Researcher: The target is methylated-DNA/protein-cysteine methyltransferase from Betaproteobacteria.

Target sequence: MTEFAAVIELPFGHFGIRTAEDRVQELVFLPPDATPKSPDNLLAERAAHQIALWIEDPDRPFDLPLVERGTAFQRRVWAAITAIPRGRQRRYGSIAAELGSAARAVGQACGANPFPLVVPCHRVVAAGSLGGFANATDGYLISAKRWLLEFEARS

Starting binder: QRGLSARFTLRIFERALRRAARSGDPVLRSIARWLERQARRYGVDRDPRLARRKARILREFRRAR

Modelled complex:
Amino acid sequence: MTEFAAVIELPFGHFGIRTAEDRVQELVFLPPDATPKSPDNLLAERAAHQIALWIEDPDRPFDLPLVERGTAFQRRVWAAITAIPRGRQRRYGSIAAELGSAARAVGQACGANPFPLVVPCHRVVAAGSLGGFANATDGYLISAKRWLLEFEARS
Amino acid sequence: QRGLSARFTLRIFERALRRAARSGDPVLRSIARWLERQARRYGVDRDPRLARRKARILREFRRAR
Repeated sequence: MTEFAAVIELPFGHFGIRTAEDRVQELVFLPPDATPKSPDNLLAERAAHQIALWIEDPDRPFDLPLVERGTAFQRRVWAAITAIPRGRQRRYGSIAAELGSAARAVGQACGANPFPLVVPCHRVVAAGSLGGFANATDGYLISAKRWLLEFEARS
Repeated sequence: QRGLSARFTLRIFERALRRAARSGDPVLRSIARWLERQARRYGVDRDPRLARRKARILREFRRAR
């Protein structure tokens, strides 16, 4: 694990950016009390700028070089998630049916997403609830998911 | 690096303020405030030209502060 290249404040908490070898290695939701850190390289700055643009206009696409990660199944889940439009949501079971799998396996792949926001896993929900987020069911991670869904519902 | 980041963030701050003013949406106002803080962290108040531009933006859209 590399040190964070940046820790930026977002409206719902802090957000960590890890970079190495000219690629984004990981994006991480952090609690509100995390210590901010200015970007220490150009790619981290580019990522921070694109996140700020996205907060201003959530229809803006991300264009970042991401490290290749994940099993074939995880990558199929993440591709399906990336296809969910802003302001829309899908159920874990719906994605599972599309991929010939089970909702629990889709949930595990969502929790393993190394690039939240860019791969918008907050848009996947359980029937009748938000479900979990990043393997949590309460605390700042669920608050971030709620904020993101409410934010994206606006026009 | 820092000058580019400050100017960039100030530009999107102005866009966010304009959207908030048109809609009256308090969430959009909070996003504009957040962008102002980011612009400050990137040094907008230390560059006299950017600080003057921020002041003009704020006078135009008083509700943002």

Modeller: All structures and binding effects here are model predictions, so experiments might show something different.

Researcher: Predict the consequence of the binder edits A16M and R41K for target engagement.

Modeller: Probably weaker engagement. In the starting binder, A16 in helix 1 grazes target E56, while R41 in helix 2 packs against target E9 and forms a salt bridge with it. The variant has no reliable pose, so neither edit can be singled out.

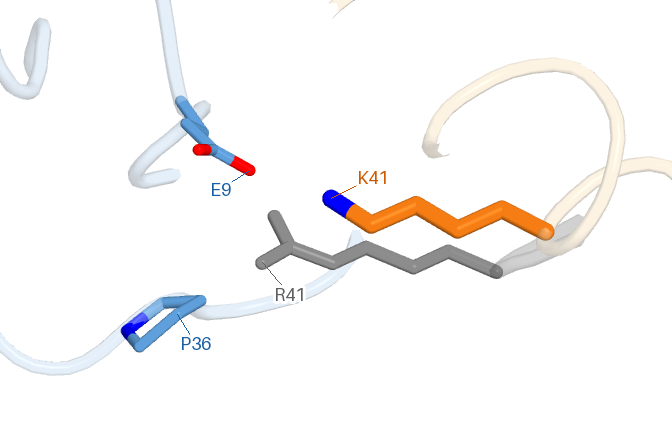
R41K near target E9 and P36, with the old side chain gray, the new one orange and target residues blue. Each close-up shows one of several predicted models, with close polar atoms joined by dashes; some don't hold up in repeat predictions, and the text doesn't count them.

Researcher: How would L28D change the interaction?

Modeller: It is predicted to strengthen it. L28 in helix 2 has no lasting target contact, whereas aspartate forms a salt bridge with target R154. That charge pairing plausibly explains the gain, although binder D25 gives up its own bridge to R154. This variant becomes the incumbent, the best design so far.

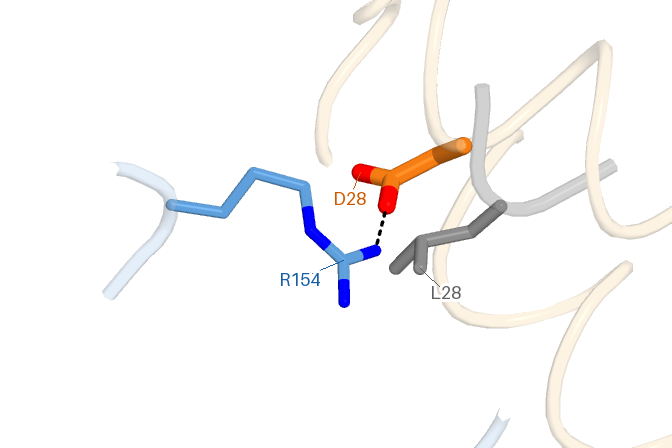
L28D beside target R154.

Researcher: If R15Q, R19S, D25R and R41K were made, would binding suffer?

Modeller: Yes, predicted binding suffers. Position 15 trades a salt bridge with target E56 for packing on L53. Position 19 loses a hydrogen bond to the target's S155 backbone and rests against E56. Loop residue 25 goes from brushing target R154 to brushing D57, and K41 pairs with target E9. The pose also shifts, costing binder W34 its hydrogen bond to the E9 backbone, so blame is hard to assign.

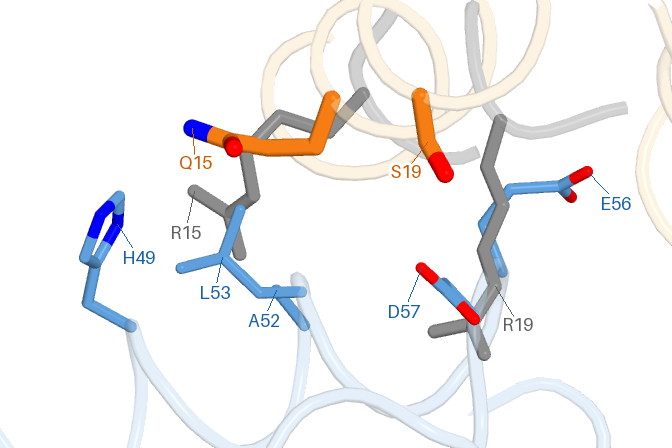
R15Q and R19S near target A52, L53 and E56, with the old binder laid onto the new pose.

Researcher: Claim: the R37Y variant binds better than the incumbent. Agree or disagree?

Modeller: Disagree; it is predicted to bind far worse. R37 in helix 2 forms a salt bridge with target E9, and with tyrosine no dependable pose emerges. An uncharged ring is probably a poor partner for that carboxylate.

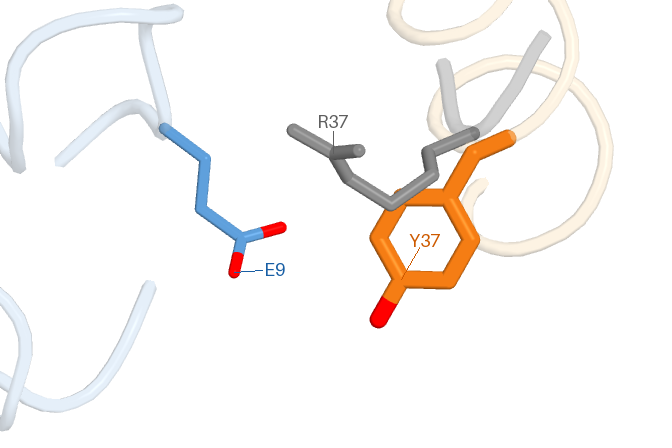
R37Y beside target E9.

Researcher: Does S30Q reduce the binder's affinity?

Modeller: No, predicted affinity rises sharply. S30 in helix 2 only skims target W147. Glutamine packs against that tryptophan and hydrogen-bonds to both it and the target's P11 backbone. The longer side chain seems to bring an amide within reach of partners too distant for serine. Binder D25 also regains its bridge to target R154, and S30Q joins the incumbent.

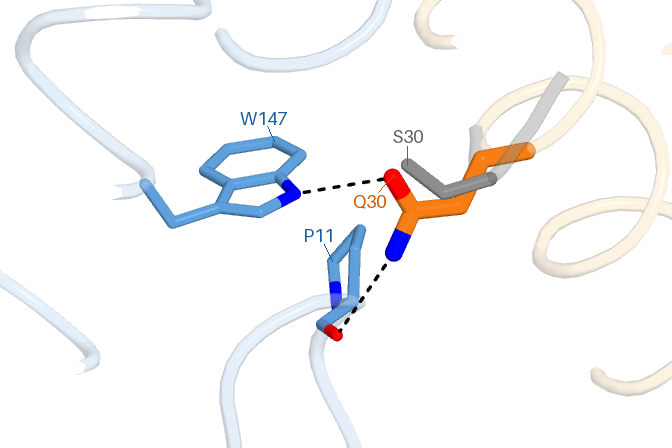
S30Q with target P11 and W147.

Researcher: Is the variant with F8M, R15H, V27A and D28E an upgrade or a downgrade?

Modeller: A large predicted downgrade. In the incumbent, F8 packs on target H49 and L53, R15 pairs with E56, V27 leans on R154 and D28 bridges to that same arginine. The variant finds no convincing pose. These edits disturb both contacting helices at once, so their separate costs are unknown.

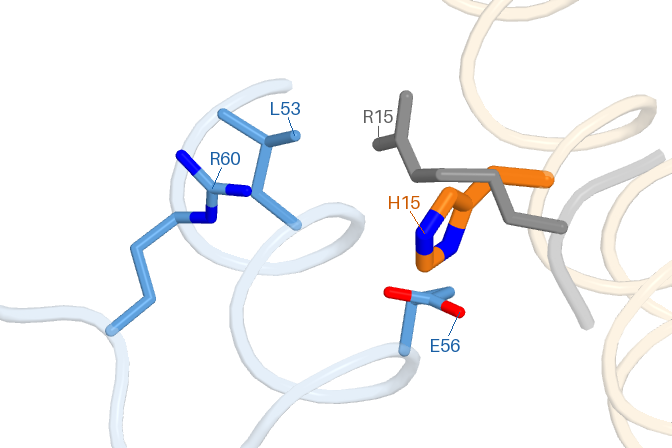
R15H near target L53, E56 and R60.

Researcher: What would Q1S, S5N, V27I and F61Y do to engagement?

Modeller: Probably strengthen it, and all are carried forward. V27 packs only on target R154, while the larger isoleucine also reaches W147, E150 and F151. S1 loses glutamine's hydrogen bond to target E45, N5 keeps serine's bonds to E45 and H49, and position 61 in helix 3 stays off the interface. Fuller packing at 27 is a plausible cause, but it is not isolated.

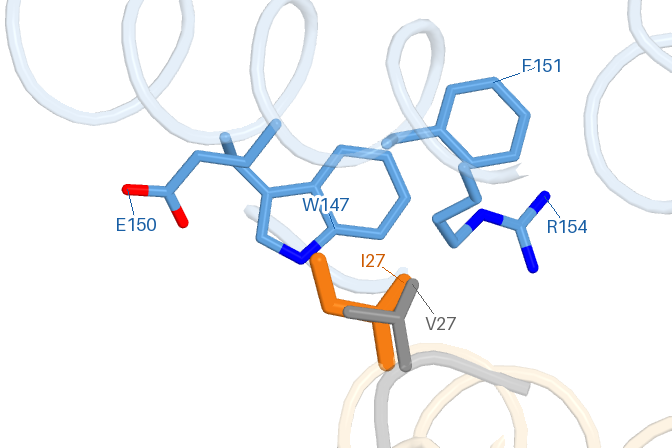
V27I among target W147, E150, F151 and R154.

Researcher: How would Q30Y with W34V change the interaction?

Modeller: It is expected to weaken it greatly. Q30 bonds to target P11 and W147. W34, a turn along helix 2, spreads over target E9, L10, P11, A52 and I55 and hydrogen-bonds to the E9 backbone. The variant has no trustworthy pose. Tyrosine lacks the amide and valine the broad ring, and either loss could matter.

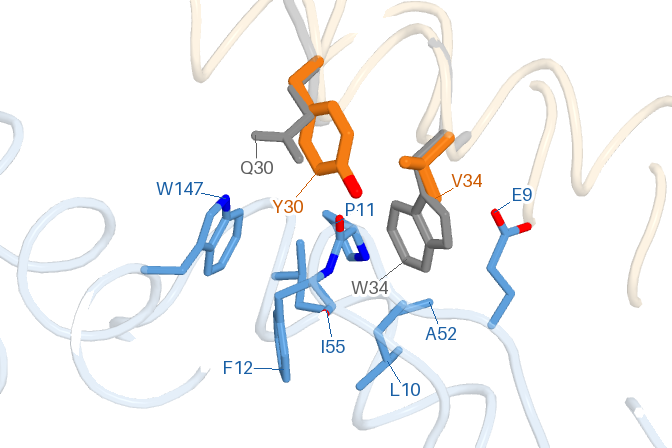
W34V and Q30Y laid onto the earlier pose, near target E9, L10, P11, I55 and W147.

Researcher: If R62E were made, would binding suffer?

Modeller: No, predicted binding holds steady. Position 62 in helix 3 has no stable target contact with either charge, which probably explains why the reversal is tolerated. The incumbent keeps arginine.

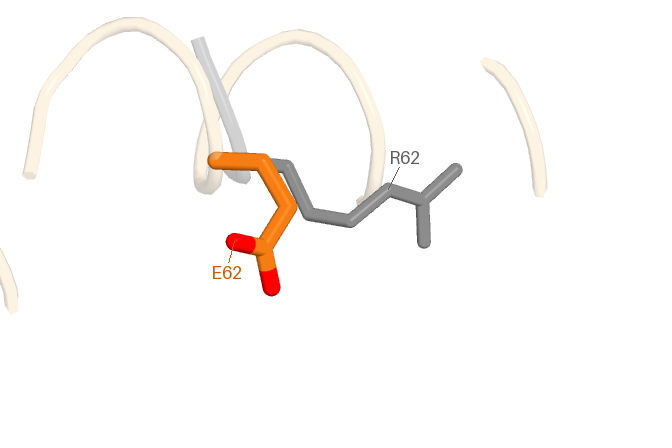
R62E, with no target residue close enough to be drawn.

Researcher: Claim: N5D with I27V beats the incumbent. Agree or disagree?

Modeller: Disagree; modelled binding is worse. N5 in helix 1 hydrogen-bonds to target E45 and H49, while aspartate holds neither, perhaps because E45 repels it. Valine at 27 still packs on target W147, F151 and R154 but loses E150. Either edit could contribute.

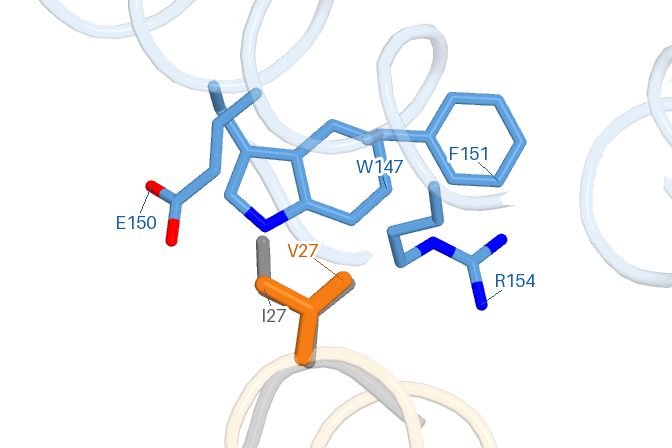
I27V among target W147, E150, F151 and R154.

Researcher: Does A16M alone reduce affinity?

Modeller: Yes, predicted affinity decreases. Methionine packs on target E56, which alanine only grazes. Binder R19 moves its hydrogen bond from the target's S155 backbone to that of E56, and binder D25 gains a bridge to R154. These contacts do not explain the decline.

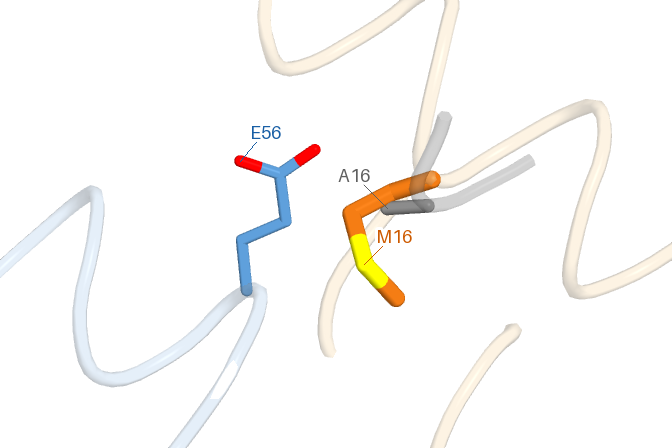
A16M beside target E56.

Researcher: Is D28S an upgrade or a downgrade?

Modeller: Neither; a sideways move in the predictions. Serine replaces the salt bridge to target R154 with a hydrogen bond. This suggests that a small polar partner can serve here without a full charge. The incumbent retains D28.

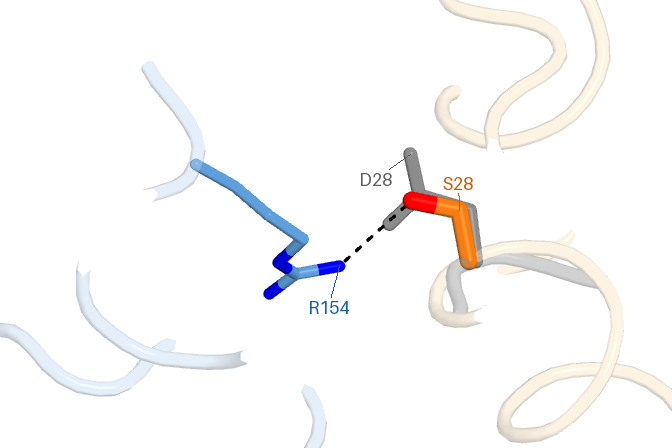
D28S beside target R154.

Researcher: Predict the consequence of T9Y and L35A.

Modeller: Probably stronger engagement, so both enter the incumbent. T9 in helix 1 has no steady target contact, and tyrosine just reaches target A52. Position 35 in helix 2 has none before or after. Elsewhere, binder L4 settles against target E45, A48 and H49 while binder N5 loses its hydrogen bonds. Helix 1 may sit a little differently, but neither edit can be credited alone.

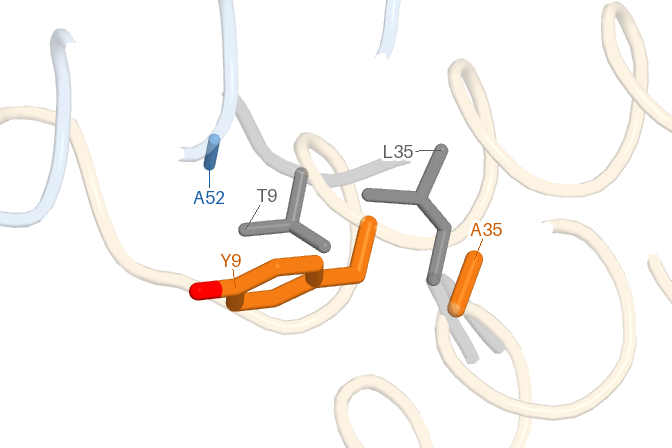
T9Y and L35A, with target A52.

Researcher: How would W34L change the interaction?

Modeller: It would weaken it severely, according to the predictions. W34 covers target E9, L10, P11, A52 and I55, and leucine yields no reliable pose. Being hydrophobic is apparently not enough: leucine, like valine, lacks both the wide indole face and the NH that can bond to the E9 backbone.

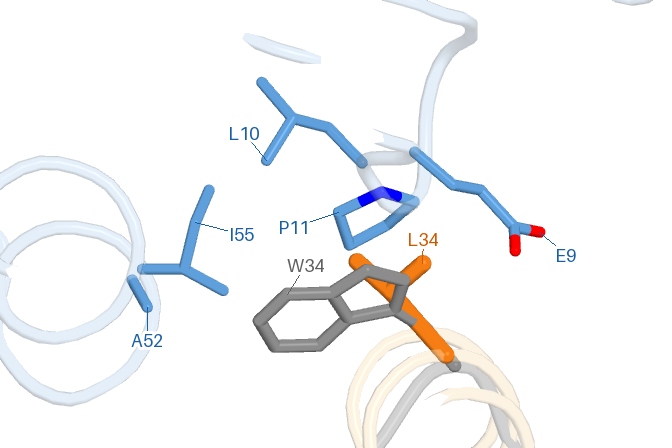
W34L laid onto the earlier pose, with target E9, L10, P11, A52 and I55.

Researcher: If A16M were made on the present incumbent, would binding suffer?

Modeller: No, predicted binding improves, and the edit is kept. A16 now has no steady target contact, and methionine packs on target E56. Binder R19 bonds to the E56 backbone, and N5 recovers its bonds to target E45 and H49 as L4 lets go. M16 also packs on E56 in the earlier variant that fares worse, so that contact alone cannot explain the gain. The difference presumably lies in the background, now carrying Y9 and A35.

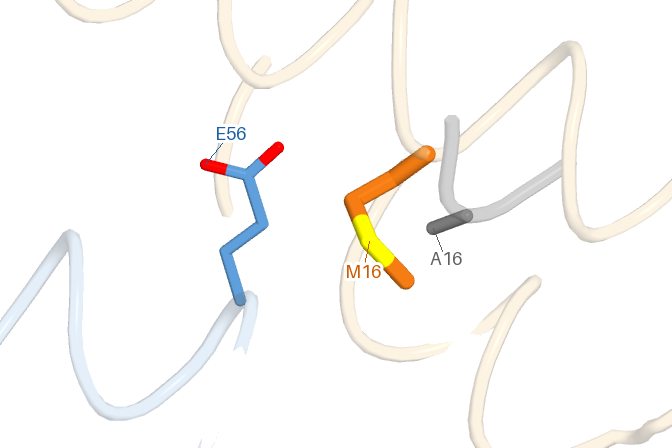
A16M with target E56.

Researcher: Claim: the R41F variant is the better binder. Agree or disagree?

Modeller: Disagree; it is predicted to be about equal. R41 bridges to target E9 and packs on P36. Phenylalanine gives up the bridge but packs on P36 and S38, and binder Y42 also meets S38. The added packing may offset the lost charge pair. The incumbent keeps R41.

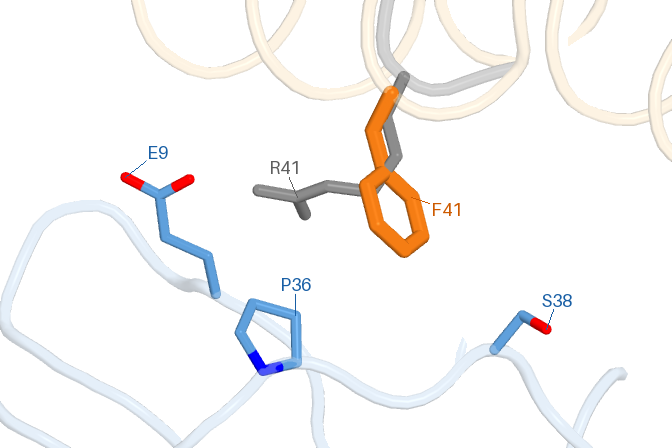
R41F near target E9, P36 and S38.

Researcher: Does R37K reduce affinity?

Modeller: No, computed affinity seems steady. Lysine preserves the salt bridge to target E9 and also packs against it. Set beside the tyrosine result, this suggests that positive charge is what matters at 37. R37 stays.

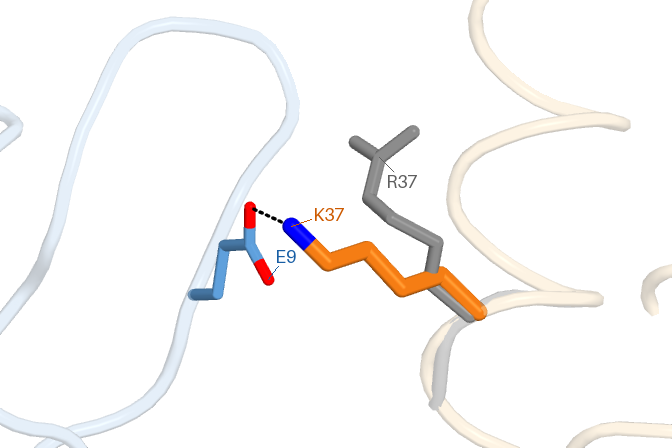
R37K beside target E9.

Researcher: Which design is best overall, and what does this target want?

Modeller: The incumbent, carrying Q1S, S5N, T9Y, A16M, V27I, L28D, S30Q, L35A and F61Y. It has a confidently modelled interface and is predicted to bind far better than the start.

Final binder: SRGLNARFYLRIFERMLRRAARSGDPIDRQIARWAERQARRYGVDRDPRLARRKARILREYRRAR

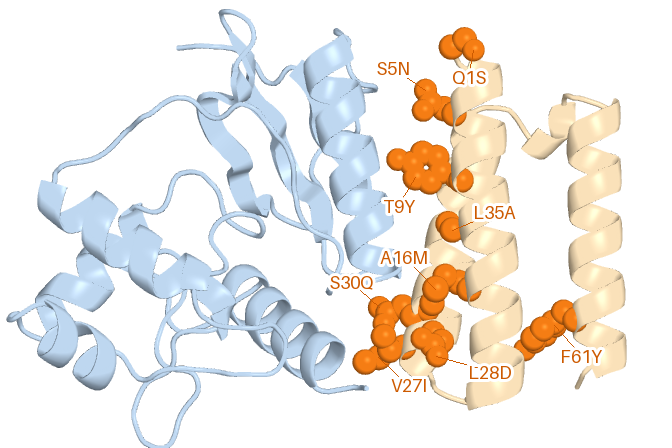
The whole final complex, target pale blue and binder pale orange, with side chains that differ from the start as orange spheres.

Modeller: On binder helix 2, the predictions favor tryptophan at 34 over the target patch around P11 and I55, and glutamine at 30 to bond with P11 and W147. Isoleucines at 27 and 31 supply packing around target F151. Position 37 needs a positive charge for target E9, while 41 accepts an aromatic ring. Aspartate or serine at 28 suits target R154.

On helix 1, the favored design has a neutral hydrogen-bonding residue at 5 for target E45 and H49, F8, Y9 and I12 against target A52, and R15 paired with target E56. Methionine at 16 helps only in the background with Y9 and A35.

The predictions argue against shrinking W34 or putting tyrosine at 37 and, less certainly, against an acid at 5 or replacing R15, since those edits only appear alongside others.